# Sequence edits in a minibinder against an HTH hxlR-type domain-containing protein

The target was an HTH hxlR-type domain-containing protein.

Target sequence: MYYINDKEYKCSVAVTLDIFNDRWKLAIIWHLLDGEKRFKELNEIISEITQKTLTIKLKELEEKNIIHRECFPEIPPKVVYSLTSTGKKLRAVLEDMHEWGIDYVKEFGKITLDNPCENHFCE

Starting minibinder sequence: GYIDIDEVFKEFLKKLMQRFKDDPEIKEYILDWEDYFYSDFMAEMDEEDEEDEKLFLEFLEEMKEQIDEKAEELRQ

This is the structural model for those sequences.
Amino acid sequence: MYYINDKEYKCSVAVTLDIFNDRWKLAIIWHLLDGEKRFKELNEIISEITQKTLTIKLKELEEKNIIHRECFPEIPPKVVYSLTSTGKKLRAVLEDMHEWGIDYVKEFGKITLDNPCENHFCE
Amino acid sequence: GYIDIDEVFKEFLKKLMQRFKDDPEIKEYILDWEDYFYSDFMAEMDEEDEEDEKLFLEFLEEMKEQIDEKAEELRQ
Repeated sequence: MYYINDKEYKCSVAVTLDIFNDRWKLAIIWHLLDGEKRFKELNEIISEITQKTLTIKLKELEEKNIIHRECFPEIPPKVVYSLTSTGKKLRAVLEDMHEWGIDYVKEFGKITLDNPCENHFCE
Repeated sequence: GYIDIDEVFKEFLKKLMQRFKDDPEIKEYILDWEDYFYSDFMAEMDEEDEEDEKLFLEFLEEMKEQIDEKAEELRQ
């Protein structure tokens, strides 16, 4: 058995899915792999997400210690998001997921170059 | 909830952006306030809490005051 606080899991993959079984959380983590970003930068990259939803997802990832939120004392305060050391370990997992998805689409779908992405995890 | 904080804030932003439509430095400052609102202030709000509604209205007033002050500084 695996435990996070009072929550019990029968397998380790269930722990992983509970952390980021959400396309918005995956997109946020992916786009933070190449460096820190402000809220509006994340919102521009993840164009389909609402600002309210992005706020919620960032808070959830911070509570799980996947991202770090740093606030600088300016007027208005400047807030920057980055991956924690724990969050950075997800790079290999996300890269393998991406490669698998590409292979799946090559076999059963279609790939276009209408919207190229620097990080391969474009949504 | 009692008010839709996100929707009220977006209407407030729209009015500020129109007021300063010809002032790119002020518009960028307004966007800095938008970034702060969603990255910090909004995350702590409960739209069903009357005290949080009062804090939201105070935030809007402070934001307007800071933007007005910034605009005055740039006229100097």

All structures and binding outcomes were computational predictions, and none was measured experimentally.

## 1. Positions 34 and 38

The E34→R/Y38→E mutant was predicted to bind far more weakly than the starting design, which remained the current lead. In binder helix 2, E34 had hydrogen-bonded to target Q51, while Y38 lay against target F39 and Q51. Reversing one charge and replacing an aromatic ring with another charge may have disrupted this patch, but the mutant could not be placed reliably.

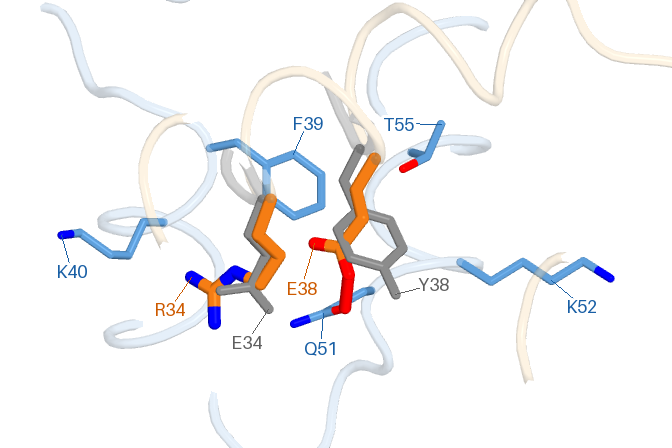
E34→R/Y38→E near target F39, Q51 and T55, with old side chains in gray, new ones in orange and target residues in blue. Each close-up shows one of several predicted models, with close polar atoms joined by dashes; the discussion ignores those that don't recur across predictions.

## 2. Positions 29, 39 and 43

Predicted affinity fell sharply with Y29→S/S39→K/A43→G, and no dependable binding mode emerged. Binder Y29 had rested on target I75 and P76, and S39 against target F39, V79 and Y81. Loss of the ring, crowding by lysine and helix destabilization by glycine were all plausible causes.

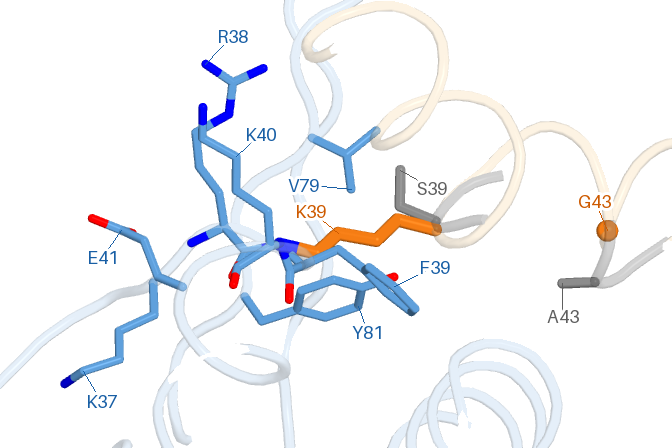
S39→K/A43→G, overlaid on the earlier design's pose, near target F39, V79 and Y81.

## 3. Positions 10, 29 and 44

K10→T/Y29→W/E44→D underperformed the current lead in silico. Binder W29 only grazed target I75, losing tyrosine's hydrogen bond to that residue's backbone and its contact with target P76. In helix 1, T10 gave up a marginal contact with target Q51. These losses apparently outweighed a new salt bridge from D44 to target K59.

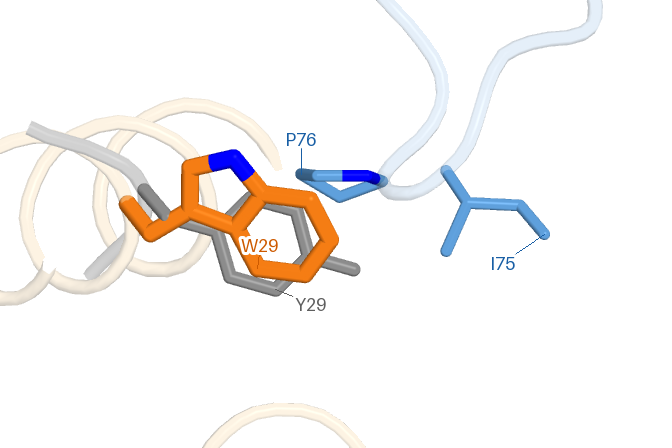
Y29→W beside target I75 and P76.

## 4. Positions 36 and 43

Predicted binding was weaker for Y36→D/A43→I, even though I43 added contacts with target T55, K59 and R69. Binder D36 still met target P76 and P77, but a carboxylate probably complemented these nonpolar proline rings less well than tyrosine had.

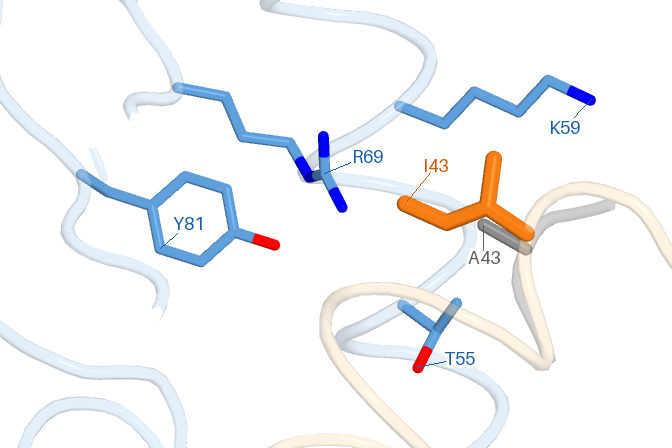
A43→I among target T55, K59, R69 and Y81.

## 5. Positions 35, 36 and 43

D35→Y/Y36→I/A43→W had much lower predicted affinity, and its placement was uncertain. Binder D35 had formed a salt bridge with target R38 and hydrogen bonds to the backbone of target F39 and K40. Tyrosine was unlikely to reproduce that network, although the lost ring at 36 or added bulk at 43 may also have mattered.

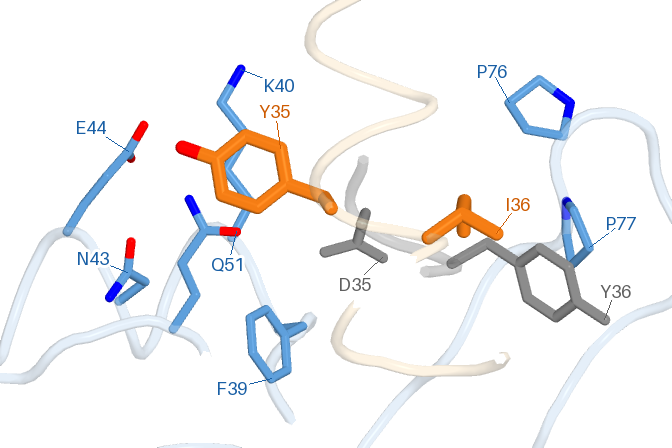
D35→Y/Y36→I near target F39, K40, P76 and P77.

## 6. Positions 5, 39 and 44

I5→F/S39→A/E44→D was predicted to bind more tightly and became the current lead. Binder A39 retained serine's contacts with target F39, V79 and Y81, and its backbone hydrogen bonds to target R69 and Y81. A methyl group may have suited this largely nonpolar site better than a hydroxyl, and alanine also favors helices.

Binder D44 turned a glancing contact with target K59 into a salt bridge, while position 5 still made no consistent target contact. Elsewhere, D35 gained packing against target K40, and M42 lost contact with target K52. All three edits were carried forward, their separate contributions unresolved.

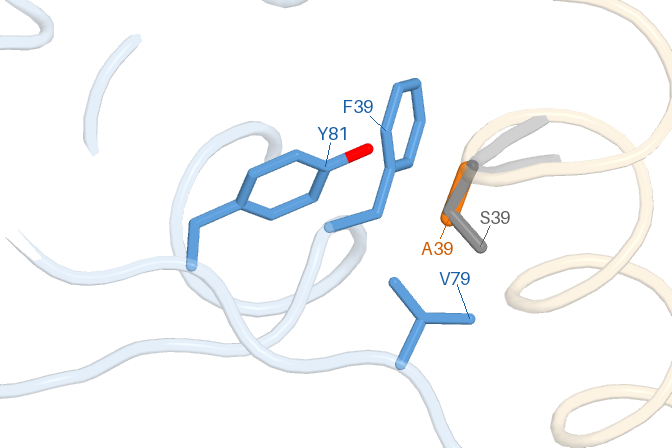
S39→A against target F39, V79 and Y81.

## 7. Positions 32, 38 and 43

Relative to the new lead, predicted affinity fell steeply for D32→Y/Y38→Q/A43→L. Binder Y32 stayed against target R38 and K40 but could not form aspartate's salt bridges. L43 reached target R69 while losing the backbone hydrogen bond to target K59, and the bridge between binder E47 and target K52 disappeared. A new hydrogen bond from Q38 to target Q51 evidently did not compensate.

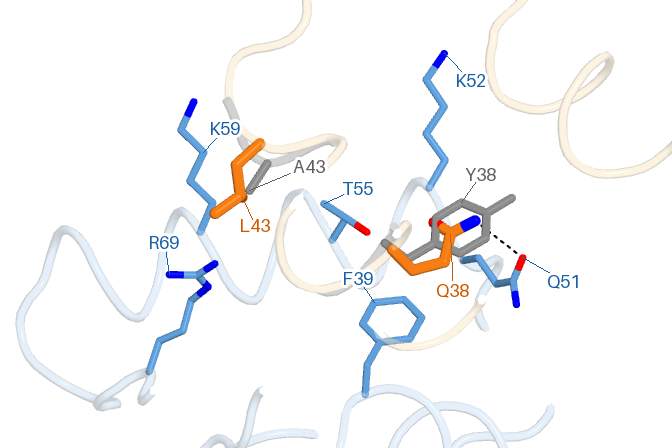
Y38→Q/A43→L near target F39, Q51, K59 and R69.

## 8. Positions 6, 29 and 38

D6→A/Y29→V/Y38→Q underperformed by a wide margin in silico. Binder A6 no longer reached target K52, and V29 lost hold of target I75 and P76, consistent with both side chains being too short. Q38 again hydrogen-bonded to target Q51, but the links from binder A43 to target K59 and from binder E47 to target K52 were lost.

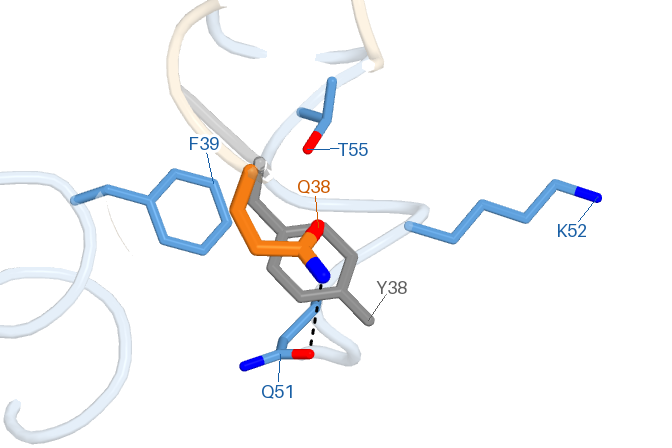
Y38→Q beside target F39, Q51, K52 and T55.

## 9. Positions 33, 36 and 40

With W33→I/Y36→I/D40→G, predicted binding was far weaker and the modelled complex was unreliable. The edits removed the aromatic rings that had covered target P76 and P77, together with the carboxylate paired with target R69. Glycine may additionally have loosened helix 2.

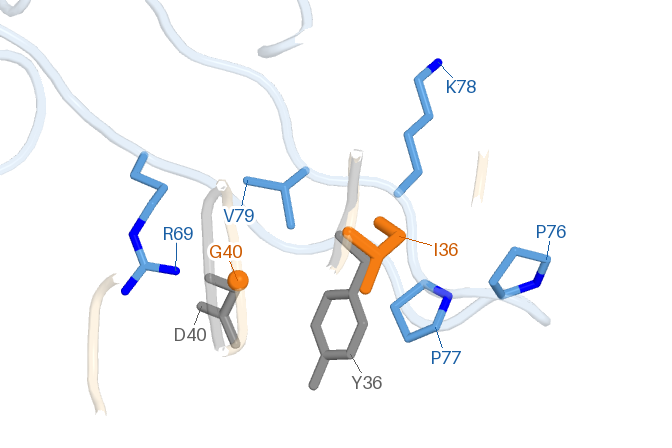
Y36→I/D40→G near target R69, P76 and P77.

## 10. Positions 10 and 39

Predicted affinity was lower for K10→L/A39→S. Binder L10, like lysine, only brushed target Q51. The restored S39 occupied the same site as alanine but here lacked the backbone hydrogen bond to target R69, and D35 lost its packing against target K40. This supported a preference for alanine at 39, although the accompanying edit prevented a clean comparison.

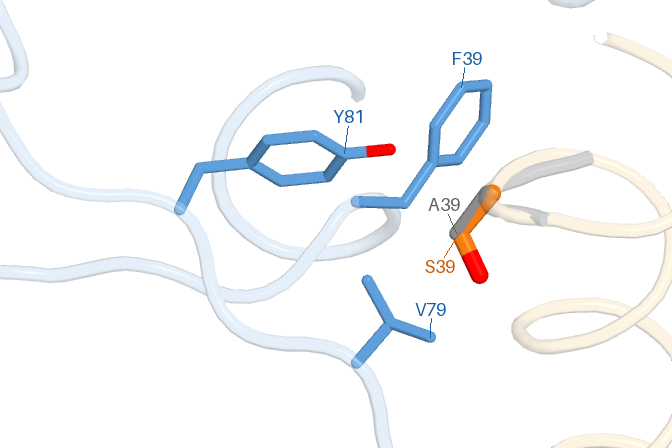
A39→S against target F39, V79 and Y81.

## 11. Positions 32, 47 and 72

D32→E/E47→P/E72→K left predicted affinity essentially unchanged and was not carried forward. Binder E32 preserved the salt bridges to target R38 and K40, and position 72 in helix 3 stayed out of the interface. In the binder's loop, P47 abolished the bridge to target K52, suggesting that this interaction was either minor or offset by another edit.

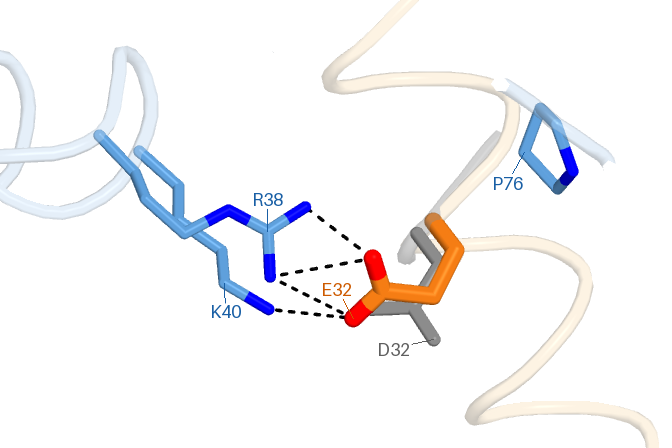
D32→E beside target R38, K40 and P76.

## 12. Positions 6, 35 and 43

The D6→N/D35→N/A43→E mutant was predicted to bind much more weakly. Binder N35 kept the hydrogen bonds to the target backbone but lost the salt bridge to target R38, suggesting that charge mattered here. N6 lost contact with target K52, while E43 gained a bridge to target R69 but approached the like-charged target E62. The interactions of binder D32 with target K40 and binder E34 with target Q51 also vanished, so the decline had several possible sources.

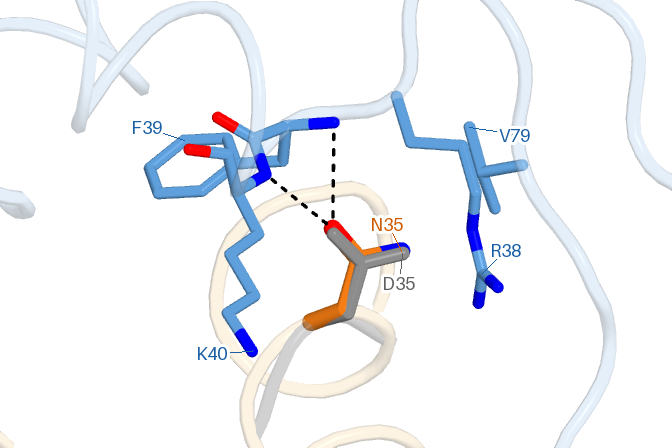
D35→N near target R38, F39 and K40.

## 13. Positions 36 and 47

Predicted affinity fell with Y36→M/E47→A. Binder M36 maintained contact with target P76 and P77, whereas A47 lost the salt bridge to target K52. Because mutant 11 had tolerated losing that bridge, a plausible explanation was that flexible methionine covered the prolines less effectively than a flat ring.

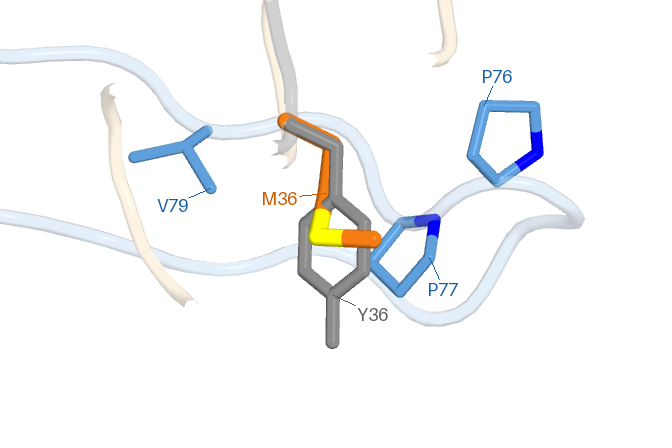
Y36→M beside target P76, P77 and V79.

## 14. Positions 32 and 42

D32→E/M42→L outperformed the current lead in silico and replaced it, carrying both edits forward. Binder L42 settled against target T55, which methionine had only skimmed. E32 kept the bridges to target R38 and K40 and the contact with target P76. Leucine's firmer packing offered the visible explanation, but a benefit from E32, masked in mutant 11, remained possible.

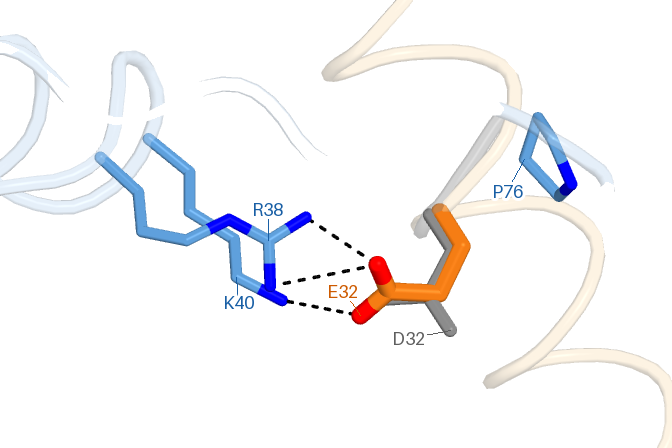
D32→E with target R38, K40 and P76.

## 15. Positions 29 and 47

Y29→L/E47→H showed weaker predicted binding than the new lead. Binder L29 made only slight contact with target I75 and P76, and H47 lost the bridge to target K52. As with tryptophan and valine, hydrophobicity at 29 seemed insufficient without tyrosine's shape and its hydrogen bond to the target backbone.

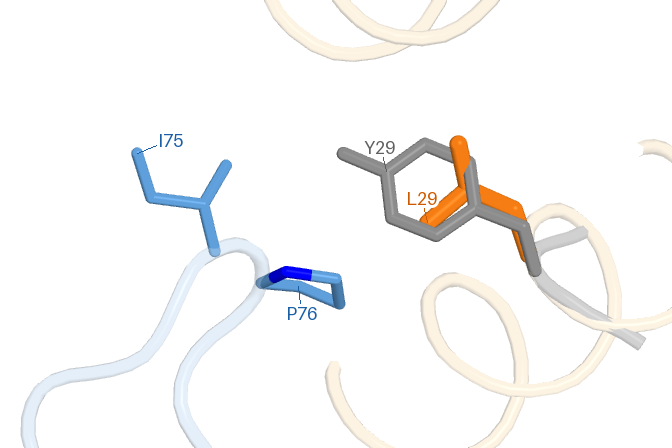
Y29→L beside target I75 and P76.

## 16. Positions 32, 39 and 43

Predicted affinity was far lower for E32→V/A39→L/A43→S, which had no well-defined position on the target. Valine removed the charge that had paired with target R38 and K40, and leucine may have overfilled the site formed by target F39, V79 and Y81. Binder A43 had made only marginal contacts in the current lead.

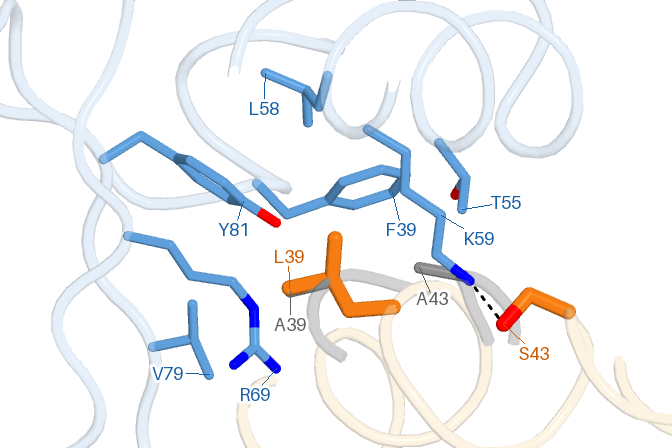
A39→L/A43→S near target F39, T55, K59, V79 and Y81.

## 17. Positions 10, 35 and 39

K10→R/D35→Y/A39→M greatly underperformed in silico, and its contacts could not be assigned with confidence. The edit at 10 was conservative and peripheral. The likelier causes were loss of the salt bridge from D35 to target R38 and crowding by a long side chain at binder position 39.

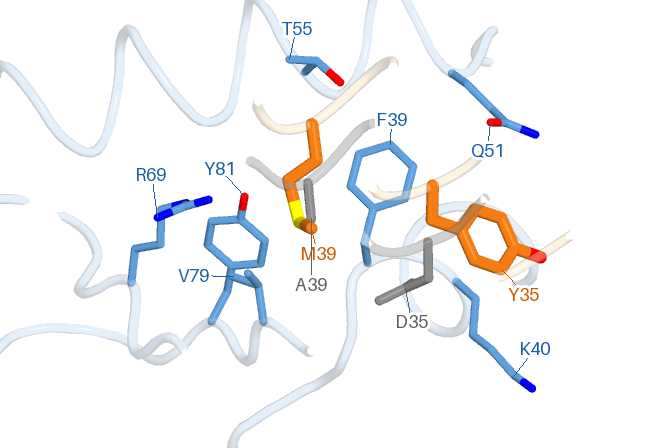
D35→Y/A39→M near target F39, K40, V79 and Y81.

## 18. Positions 29, 34 and 36

Predicted binding was much weaker for Y29→L/E34→L/Y36→N, with no trustworthy arrangement of the two chains. The leucines could not supply the former hydrogen bonds to target I75 and Q51, and asparagine offered little nonpolar surface to target P76 and P77. Any of these losses could have contributed.

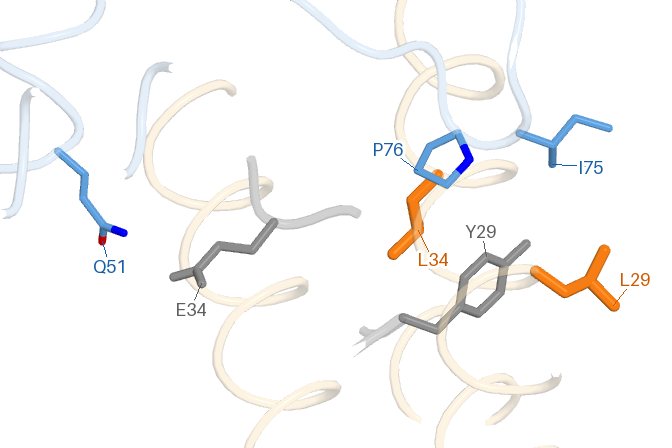
Y29→L/E34→L, overlaid on the earlier design's pose, near target Q51, I75 and P76.

## Final design and target preferences

The best design was mutant 14, which carried I5→F/D32→E/S39→A/M42→L/E44→D relative to the starting design and was predicted to bind far more tightly than it.

Final sequence: GYIDFDEVFKEFLKKLMQRFKDDPEIKEYILEWEDYFYADFLADMDEEDEEDEKLFLEFLEEMKEQIDEKAEELRQ

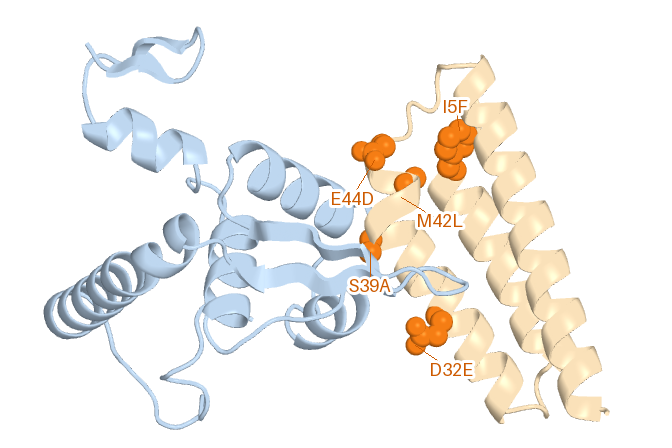
The final complex, with the target in pale blue, the binder in pale orange and side chains that differ from the start as orange spheres.

Binder helix 2 carried most of the modelled interface, although preferences at individual positions were inferences because every mutant combined edits. The predictions favored tyrosine at 29 and aromatic rings at 33 and 36 around the target's I75–P77 loop. They also favored acidic side chains at 32, 35 and 40, opposite target R38, K40 and R69, and retention of E34 and Y38 beside target Q51. Alanine appeared best suited to position 39, against target F39, V79 and Y81, and leucine to position 42, against target T55.

The predictions argued against long side chains at 39, neutral replacements at 32 or 35, and loss of the interface tyrosines. New contacts at 43 or 44 never rescued a mutant that gave up these aromatic or charged interactions.